A phenylalanine, the only aromatic residue in the site, sits among the aliphatic and charged side chains of two helices in the target, a GAF domain-containing protein from Pseudomonadota. Facing it is a minibinder of 63 residues. All structures and binding effects described here come from computation, not measurement.

Target sequence: MHVAATPDNEAARLAALYELLILDTPPEERFDRIAQFAAAEFDMPIVLVTLVDADRQWFKARVGMPVCETGRDVSFCAHAILRDEIMVVDDALHDPRFADNPLVTGAPHIRFYAGAPLALPSGPRLGSLCLIDRRPRTLDAVELAILGTLRDLALMELTNTVEHADG

Starting binder: MSERERKALKLIRNVIRMAEGGLLTEEKAEELLELVAEEYKDVPGLEDKVEEAKRVVEEIARR

The predicted pose of the binder on its target:
Amino acid sequence: MHVAATPDNEAARLAALYELLILDTPPEERFDRIAQFAAAEFDMPIVLVTLVDADRQWFKARVGMPVCETGRDVSFCAHAILRDEIMVVDDALHDPRFADNPLVTGAPHIRFYAGAPLALPSGPRLGSLCLIDRRPRTLDAVELAILGTLRDLALMELTNTVEHADG
Amino acid sequence: MSERERKALKLIRNVIRMAEGGLLTEEKAEELLELVAEEYKDVPGLEDKVEEAKRVVEEIARR
Repeated sequence: MHVAATPDNEAARLAALYELLILDTPPEERFDRIAQFAAAEFDMPIVLVTLVDADRQWFKARVGMPVCETGRDVSFCAHAILRDEIMVVDDALHDPRFADNPLVTGAPHIRFYAGAPLALPSGPRLGSLCLIDRRPRTLDAVELAILGTLRDLALMELTNTVEHADG
Repeated sequence: MSERERKALKLIRNVIRMAEGGLLTEEKAEELLELVAEEYKDVPGLEDKVEEAKRVVEEIARR
């Protein structure tokens, strides 16, 4: 198992995350509706809005995941926040970073992962909107654009202190 | 129906569902539909289905 590298500006990244006052807050419809729609849209059993803390990953929204956090060392999202691009792992068993990861070899038995980073306009990447399946998958350019659009909606909710109902 | 055509039609339906669910502006939905047309330009007749889907998105937005 490869533990993800520490991002270049980790202290600033964590400060930005903590300023949101989002960690350990109750579930909220504004995030849950995004995760639920993504699960239906992509026919994915697991969808998470994940925030990467100092030593854990914490799930602001979760579909198909019975726990609200895990350690950071096992996190796929801890790898995804290292770059701006959507990270796609078509089959975790064929990826040397993840093939022996406890979340692959044990429950939830991850095979596919796609994580779109939640990058603030100021730069720090706080987590990801991610799609997870127990079977190998691929995403085309349209599917990546849809995931990125849903990620942008989740990011707007994270940076918004007042819920806006313009719809 | 080819696998590519089936996939393209599914993606069009999914964009319409996002718009119905209030997850997209009309502008963003039309942008995604144009991307389907470009990505699947080898599928005969798909441009007509994309234009029909744009009209559906416009109708949803007028509500």

On the binder's first helix, Lys7 forms salt bridges with target Asp140 and Glu143, Leu11 rests on Val142, Asn14 hydrogen-bonds to Glu41, and Arg17 and Met18 meet that phenylalanine, Phe37. Binder Leu23 reaches Phe37 from the following loop, and the second helix lies along the target from Asp140 to Thr149. Each mutant is made from, and compared with, the best design so far, called the reference.

## Mutant 1: K28L

The swap K28L, in the binder's second helix, weakens predicted binding. Lysine and leucine both lie against target Thr149, so the local contacts do not explain the loss. Elsewhere, binder Glu39 comes near the like charge of target Asp140. The starting design remains the reference.

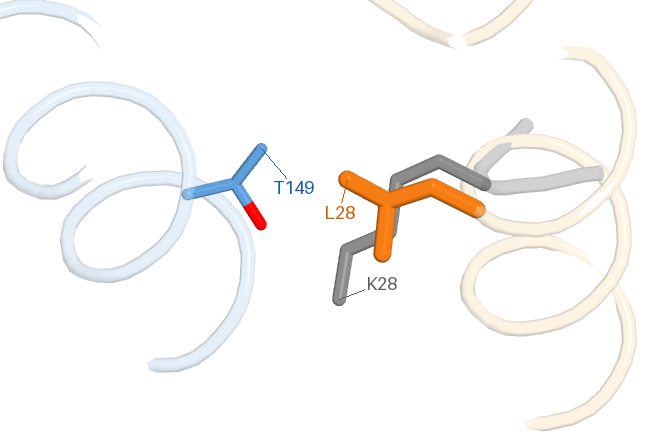
K28L beside target Thr149, with the old side chain in gray, the new one in orange and the target in blue. Here and below, any dashes link polar atoms that lie close in one sampled model; only those that persist from model to model count as bonds in the text.

## Mutant 2: L11F

With L11F in the first helix, predicted binding is much weaker. Leucine touches only target Val142, whereas phenylalanine also reaches Glu143 and Ile146. However, binder Asn14 loses its hydrogen bond to the target Glu41 backbone, and binder Leu32 leaves Ile146. The ring probably makes room for itself at its neighbors' expense.

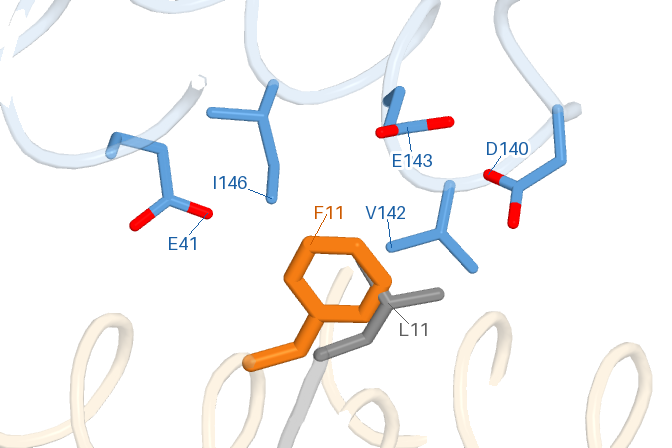
L11F among target Glu41, Val142, Glu143 and Ile146.

## Mutant 3: N14H

N14H leaves predicted binding essentially unchanged. At this first-helix position, histidine does what asparagine does, lying against target Glu41 and hydrogen-bonding to both its side chain and its backbone. Both residues can donate and accept hydrogen bonds, which may explain the even exchange. The reference keeps Asn14.

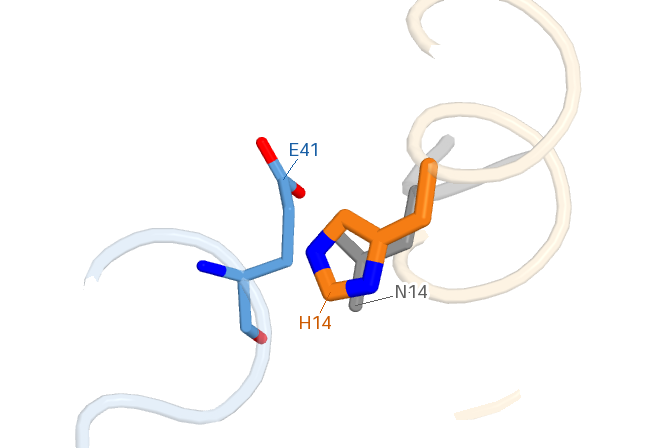
N14H next to target Glu41.

## Mutant 4: L32Y

The L32Y mutant is expected to be a much weaker binder. From the second helix, leucine covers target Ala145 and Ile146. Tyrosine keeps both contacts and adds hydrogen bonds to Thr149 and the Ala145 backbone, while binder Leu24 replaces Lys28 against Thr149. The new bonds apparently cannot repay the cost of accommodating a large ring with a polar tip.

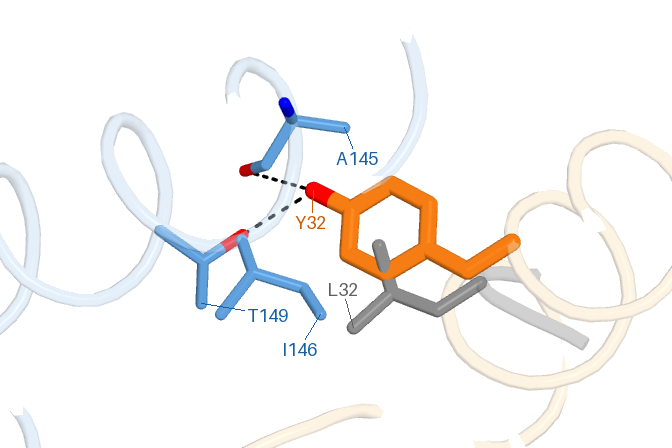
L32Y with target Ala145, Ile146 and Thr149.

## Mutant 5: L32N

L32N, at the same position, sharply reduces predicted binding. Asparagine only grazes the target residues that leucine covers, and binder Lys28 and Leu35 lose hold of target Thr149 and Val142, respectively. Together with the tyrosine result, this suggests that the patch suits a medium-sized, nonpolar side chain. Leu32 stays.

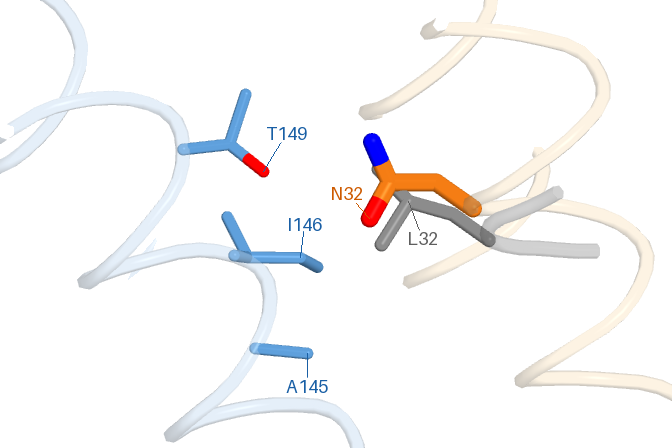
L32N facing target Ala145, Ile146 and Thr149.

## Mutant 6: L35V

Predicted binding is about the same after L35V shortens a side chain on the second helix. Valine still reaches target Val142, and binder Tyr40 now touches that residue too. Several binder side chains surround Val142, which may make one lost carbon easy to absorb. The swap is not carried forward.

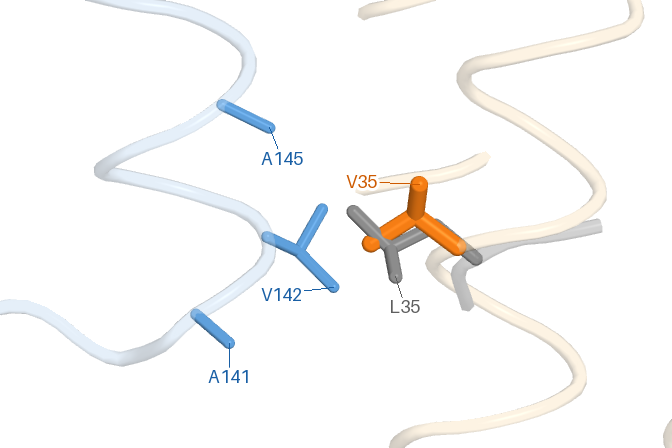
L35V near target Ala141, Val142 and Ala145.

## Mutant 7: L11I

L11I exchanges leucine for its isomer, and predicted binding is reduced. Contact with target Val142 survives, but the surroundings shift. Despite a few gains elsewhere, binder Asn14 loses its bond to the Glu41 backbone, and binder Met18 and Val36 part from target Ile146 and Val142, respectively. Isoleucine branches closer to the backbone, so shape seems to matter here as well as size. Leu11 is retained.

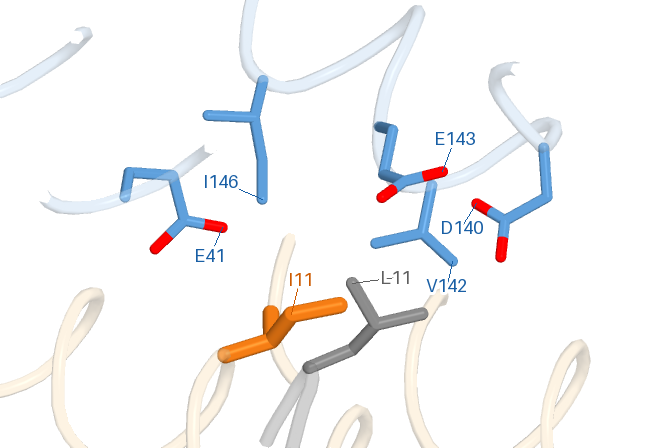
L11I with target Glu41, Val142 and Ile146 nearby.

## Mutant 8: M18W

Placing tryptophan in the first helix, M18W, makes predicted binding far weaker. Methionine touches Phe37 and Glu41 on one target helix and Ile146 and Leu150 on the other. Tryptophan misses Leu150, and binder Asn14 loses its bond to the Glu41 backbone. A rigid double ring probably cannot settle between the helices as the flexible methionine does.

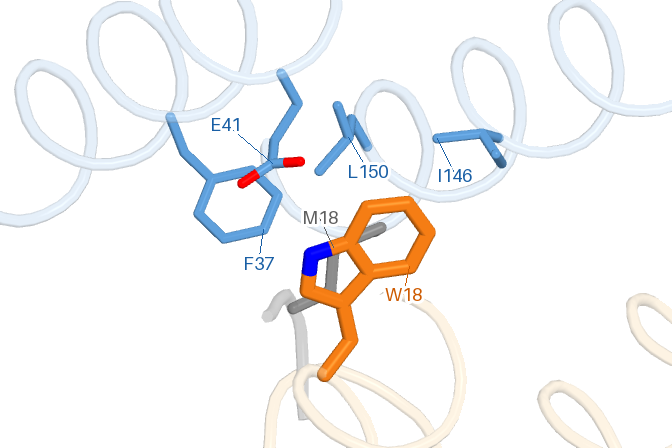
M18W amid target Phe37, Glu41, Ile146 and Leu150.

## Mutant 9: L23F and E38R

Together, L23F in the loop and E38R in the second helix improve predicted binding. Leu23 touches target Phe37 and Leu153, and phenylalanine extends that coverage to Arg33, Ile34 and Leu150. The backbone of binder Gly21 also gains a hydrogen bond to Arg33. Position 38 makes no lasting contact with either side chain. The contacts point to the ring filling a largely nonpolar patch, although this pair alone cannot assign the credit. Both swaps enter the new reference.

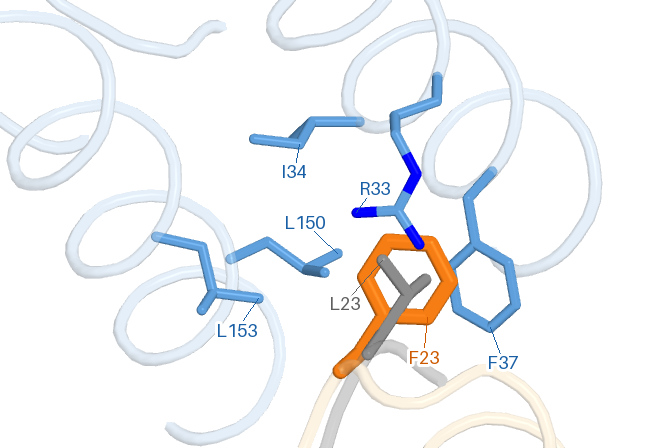
L23F with target Arg33, Ile34, Phe37, Leu150 and Leu153.

## Mutant 10: F23E

F23E gives weaker predicted binding than the new reference. Glutamate forms a salt bridge with target Arg33 and still touches Leu153, but it gives up Ile34, Phe37 and Leu150, and the hydrogen bond from binder Gly21 disappears. A charge pair seems a poor substitute for broad nonpolar contact, and Phe23 stays.

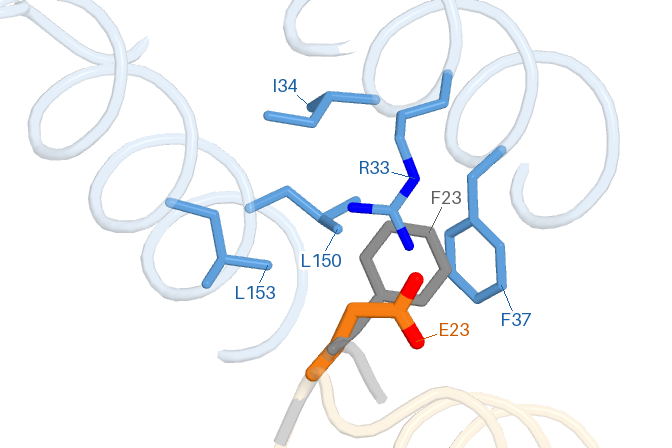
F23E beside target Arg33, Phe37 and Leu153.

## Mutant 11: M18W

When M18W is made alongside Phe23 and Arg38, predicted binding is greatly reduced. This time tryptophan keeps target Ile146 and Leu150 and hydrogen-bonds to Glu41, but it loses methionine's contact with Phe37. Binder Gly21 also lets go of Arg33. In both backgrounds tryptophan misses part of what methionine covers, which suggests a mismatch of shape.

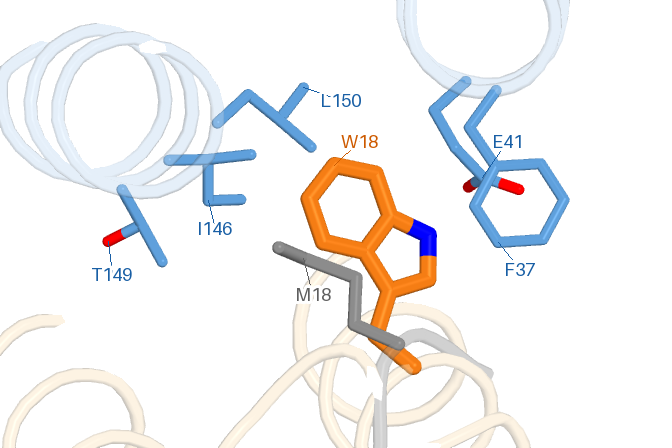
M18W with target Phe37, Glu41, Ile146, Thr149 and Leu150.

## Mutant 12: N14Y

A weaker binder is expected from N14Y. In the current reference, Asn14 only brushes target Glu41. Tyrosine hydrogen-bonds to the Glu41 backbone and leans on both Glu41 and Ile146, so the contacts alone do not account for the decline. The ring's bulk may carry a cost, and the swap is dropped.

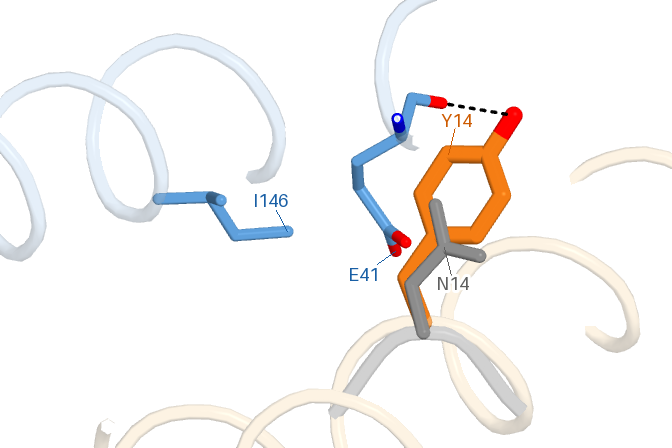
N14Y alongside target Glu41 and Ile146.

## Mutant 13: G21I

G21I, near the end of the first helix, strengthens predicted binding. Glycine offers only its backbone hydrogen bond to target Arg33. Isoleucine preserves that bond and lays a nonpolar side chain against Phe37, while binder Asn14 gains a hydrogen bond to Glu41. Covering more of the aromatic ring is a likely benefit, and replacing glycine may also steady the helix. This mutant becomes the reference.

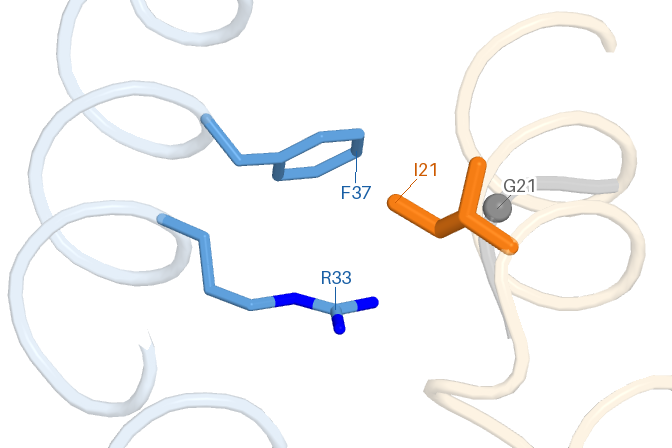
G21I next to target Arg33 and Phe37.

## Mutant 14: F23L

Returning the loop to leucine with F23L makes predicted binding much weaker. The side chain still meets target Phe37 and Leu153 but no longer reaches Arg33, Ile34 or Leu150. Because binder Arg38 remains in place, this mutant isolates position 23 and supports the inference that phenylalanine drives the gain in mutant 9.

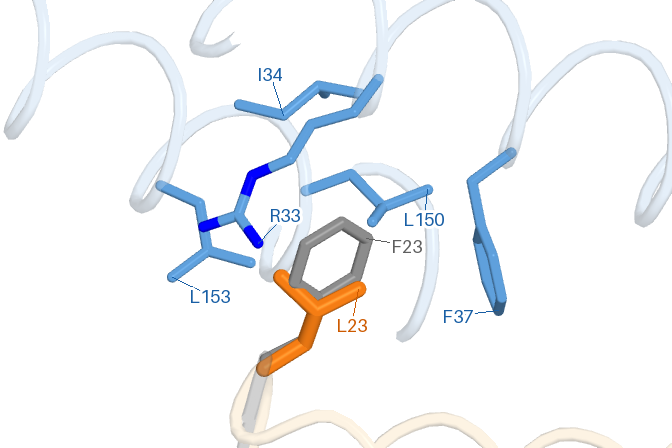
F23L among target Arg33, Ile34, Phe37, Leu150 and Leu153.

## Mutant 15: R17K and F23L

The combination of R17K and F23L is expected to bind far more weakly. In the first helix, lysine preserves arginine's contact with target Phe37 and its salt bridge to Glu41. Leu23, however, retains only Leu153 of phenylalanine's partners, and binder Ile21 loses its backbone bond to Arg33. Since F23L alone causes a large loss, the effect of R17K remains uncertain. Neither swap is kept.

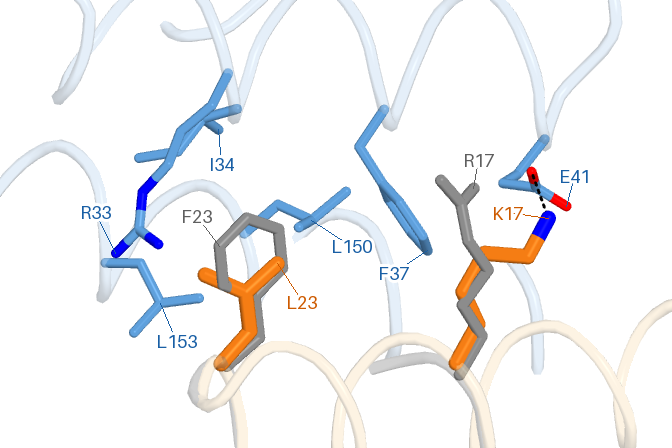
R17K and F23L with target Arg33, Phe37, Glu41 and Leu153.

## Mutant 16: E39K

Reversing a charge on the second helix, E39K, reduces predicted binding. Glutamate touches target Val142 but lies near the negative Asp140. Lysine removes that like-charge pairing, keeps Val142 and adds Ala141, all of which looks favorable. Binder Asn14 does lose its hydrogen bond to Glu41, which may contribute, but the local contacts offer no explanation. Glu39 stays.

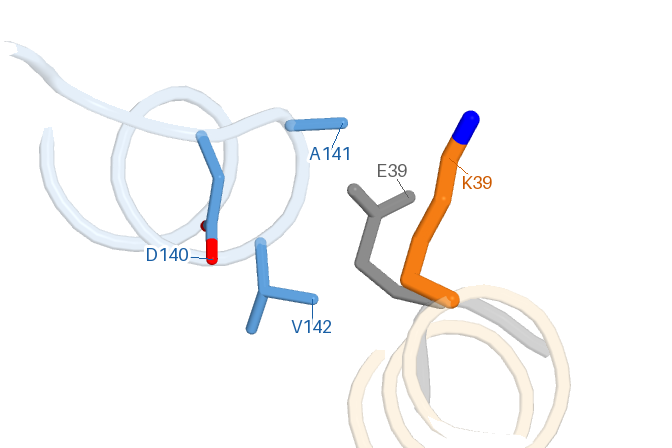
E39K near target Asp140, Ala141 and Val142.

## Mutant 17: M18K

Predicted binding is weaker with M18K. Lysine stays against target Phe37 and forms a salt bridge with Glu41, but it abandons Ile146 and Leu150. Its charged tip presumably avoids the nonpolar space that methionine occupies. As at position 23, a new salt bridge appears not to make up for lost packing, and Met18 is retained.

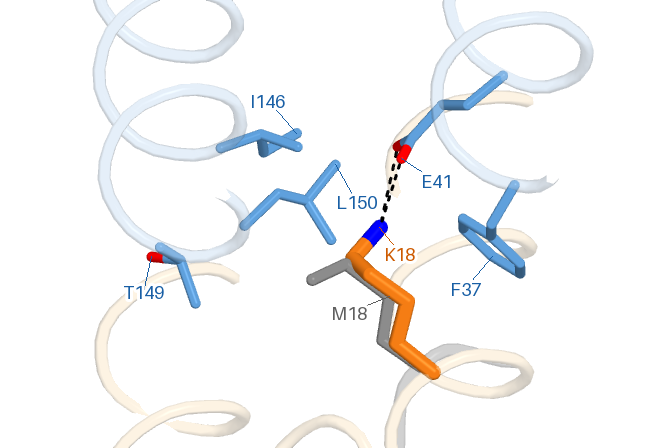
M18K amid target Phe37, Glu41, Ile146 and Leu150.

## Mutant 18: N14T

The N14T mutant is expected to be a stronger binder. Asparagine contacts only target Glu41. Threonine keeps a hydrogen bond to that residue and also touches Phe37 and Ile146, while binder Leu24 gains contact with Thr149. Its hydroxyl and methyl groups seem well matched to this boundary between polar and nonpolar surface. Tyrosine also reaches Ile146, so compactness is probably part of the advantage. Thr14 joins the reference.

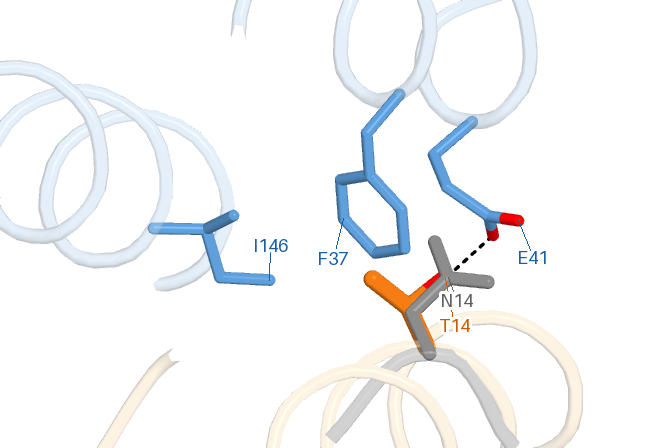
N14T with target Phe37, Glu41 and Ile146.

## Mutant 19: E39K

With Thr14 present, E39K leaves predicted binding about unchanged. Lysine again keeps target Val142, adds Ala141 and removes the like charge near Asp140, but now no contact is lost elsewhere. The survival of the hydrogen bond at binder position 14 may explain the difference from mutant 16. The reference keeps Glu39.

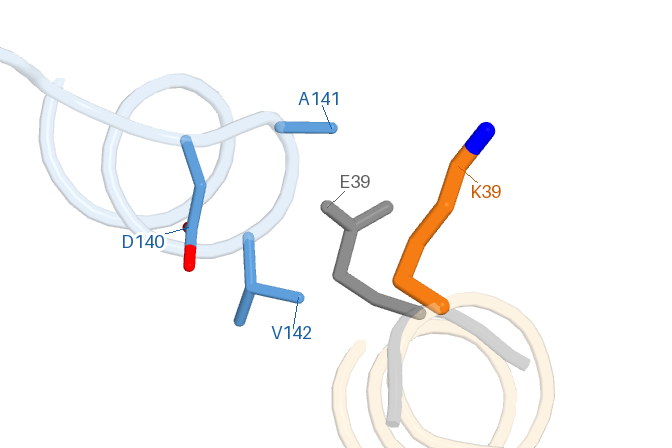
E39K beside target Asp140, Ala141 and Val142.

## The resulting design

The best design overall is mutant 18, which carries N14T, G21I, L23F and E38R. Its predicted binding is much stronger than that of the starting design, and its interface is modelled with confidence.

Final binder: MSERERKALKLIRTVIRMAEIGFLTEEKAEELLELVAREYKDVPGLEDKVEEAKRVVEEIARR

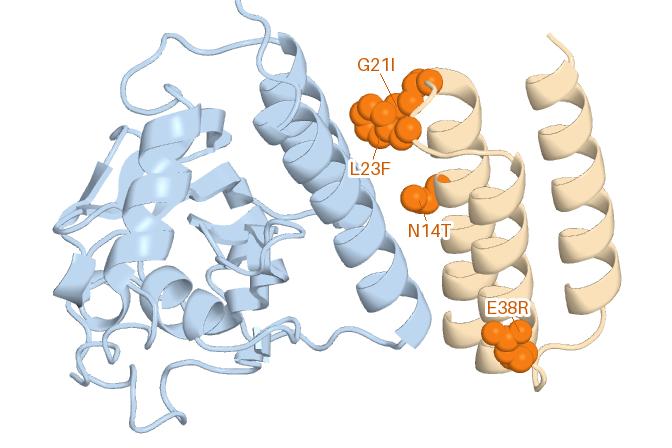
The whole final complex, with the target in pale blue, the binder in pale orange and the side chains that differ from the start as orange spheres.

The predictions favor a binder that surrounds target Phe37 and its nonpolar neighbors with closely fitted side chains. That means an aromatic ring at binder position 23, a flexible methionine at 18 to span the two target helices, a nonpolar residue such as isoleucine at 21, and a compact threonine at 14 that both packs and hydrogen-bonds. Toward target Val142 and Ala145, leucine is the best residue tried at binder positions 11 and 32, whereas 35 also accepts valine. Around this core, binder Lys7 and Arg17 form modelled salt bridges with the target's acidic residues, and lysine is preferred to leucine at 28.

The predictions argue against large rings at binder positions 11, 14, 18 and 32, and against trading nonpolar contact for a charged or polar group at 18, 23 or 32. Reversing the charge at 39 brings no predicted gain. On this target, an added contact is most promising when the side chain fits the available space and leaves the neighboring contacts intact.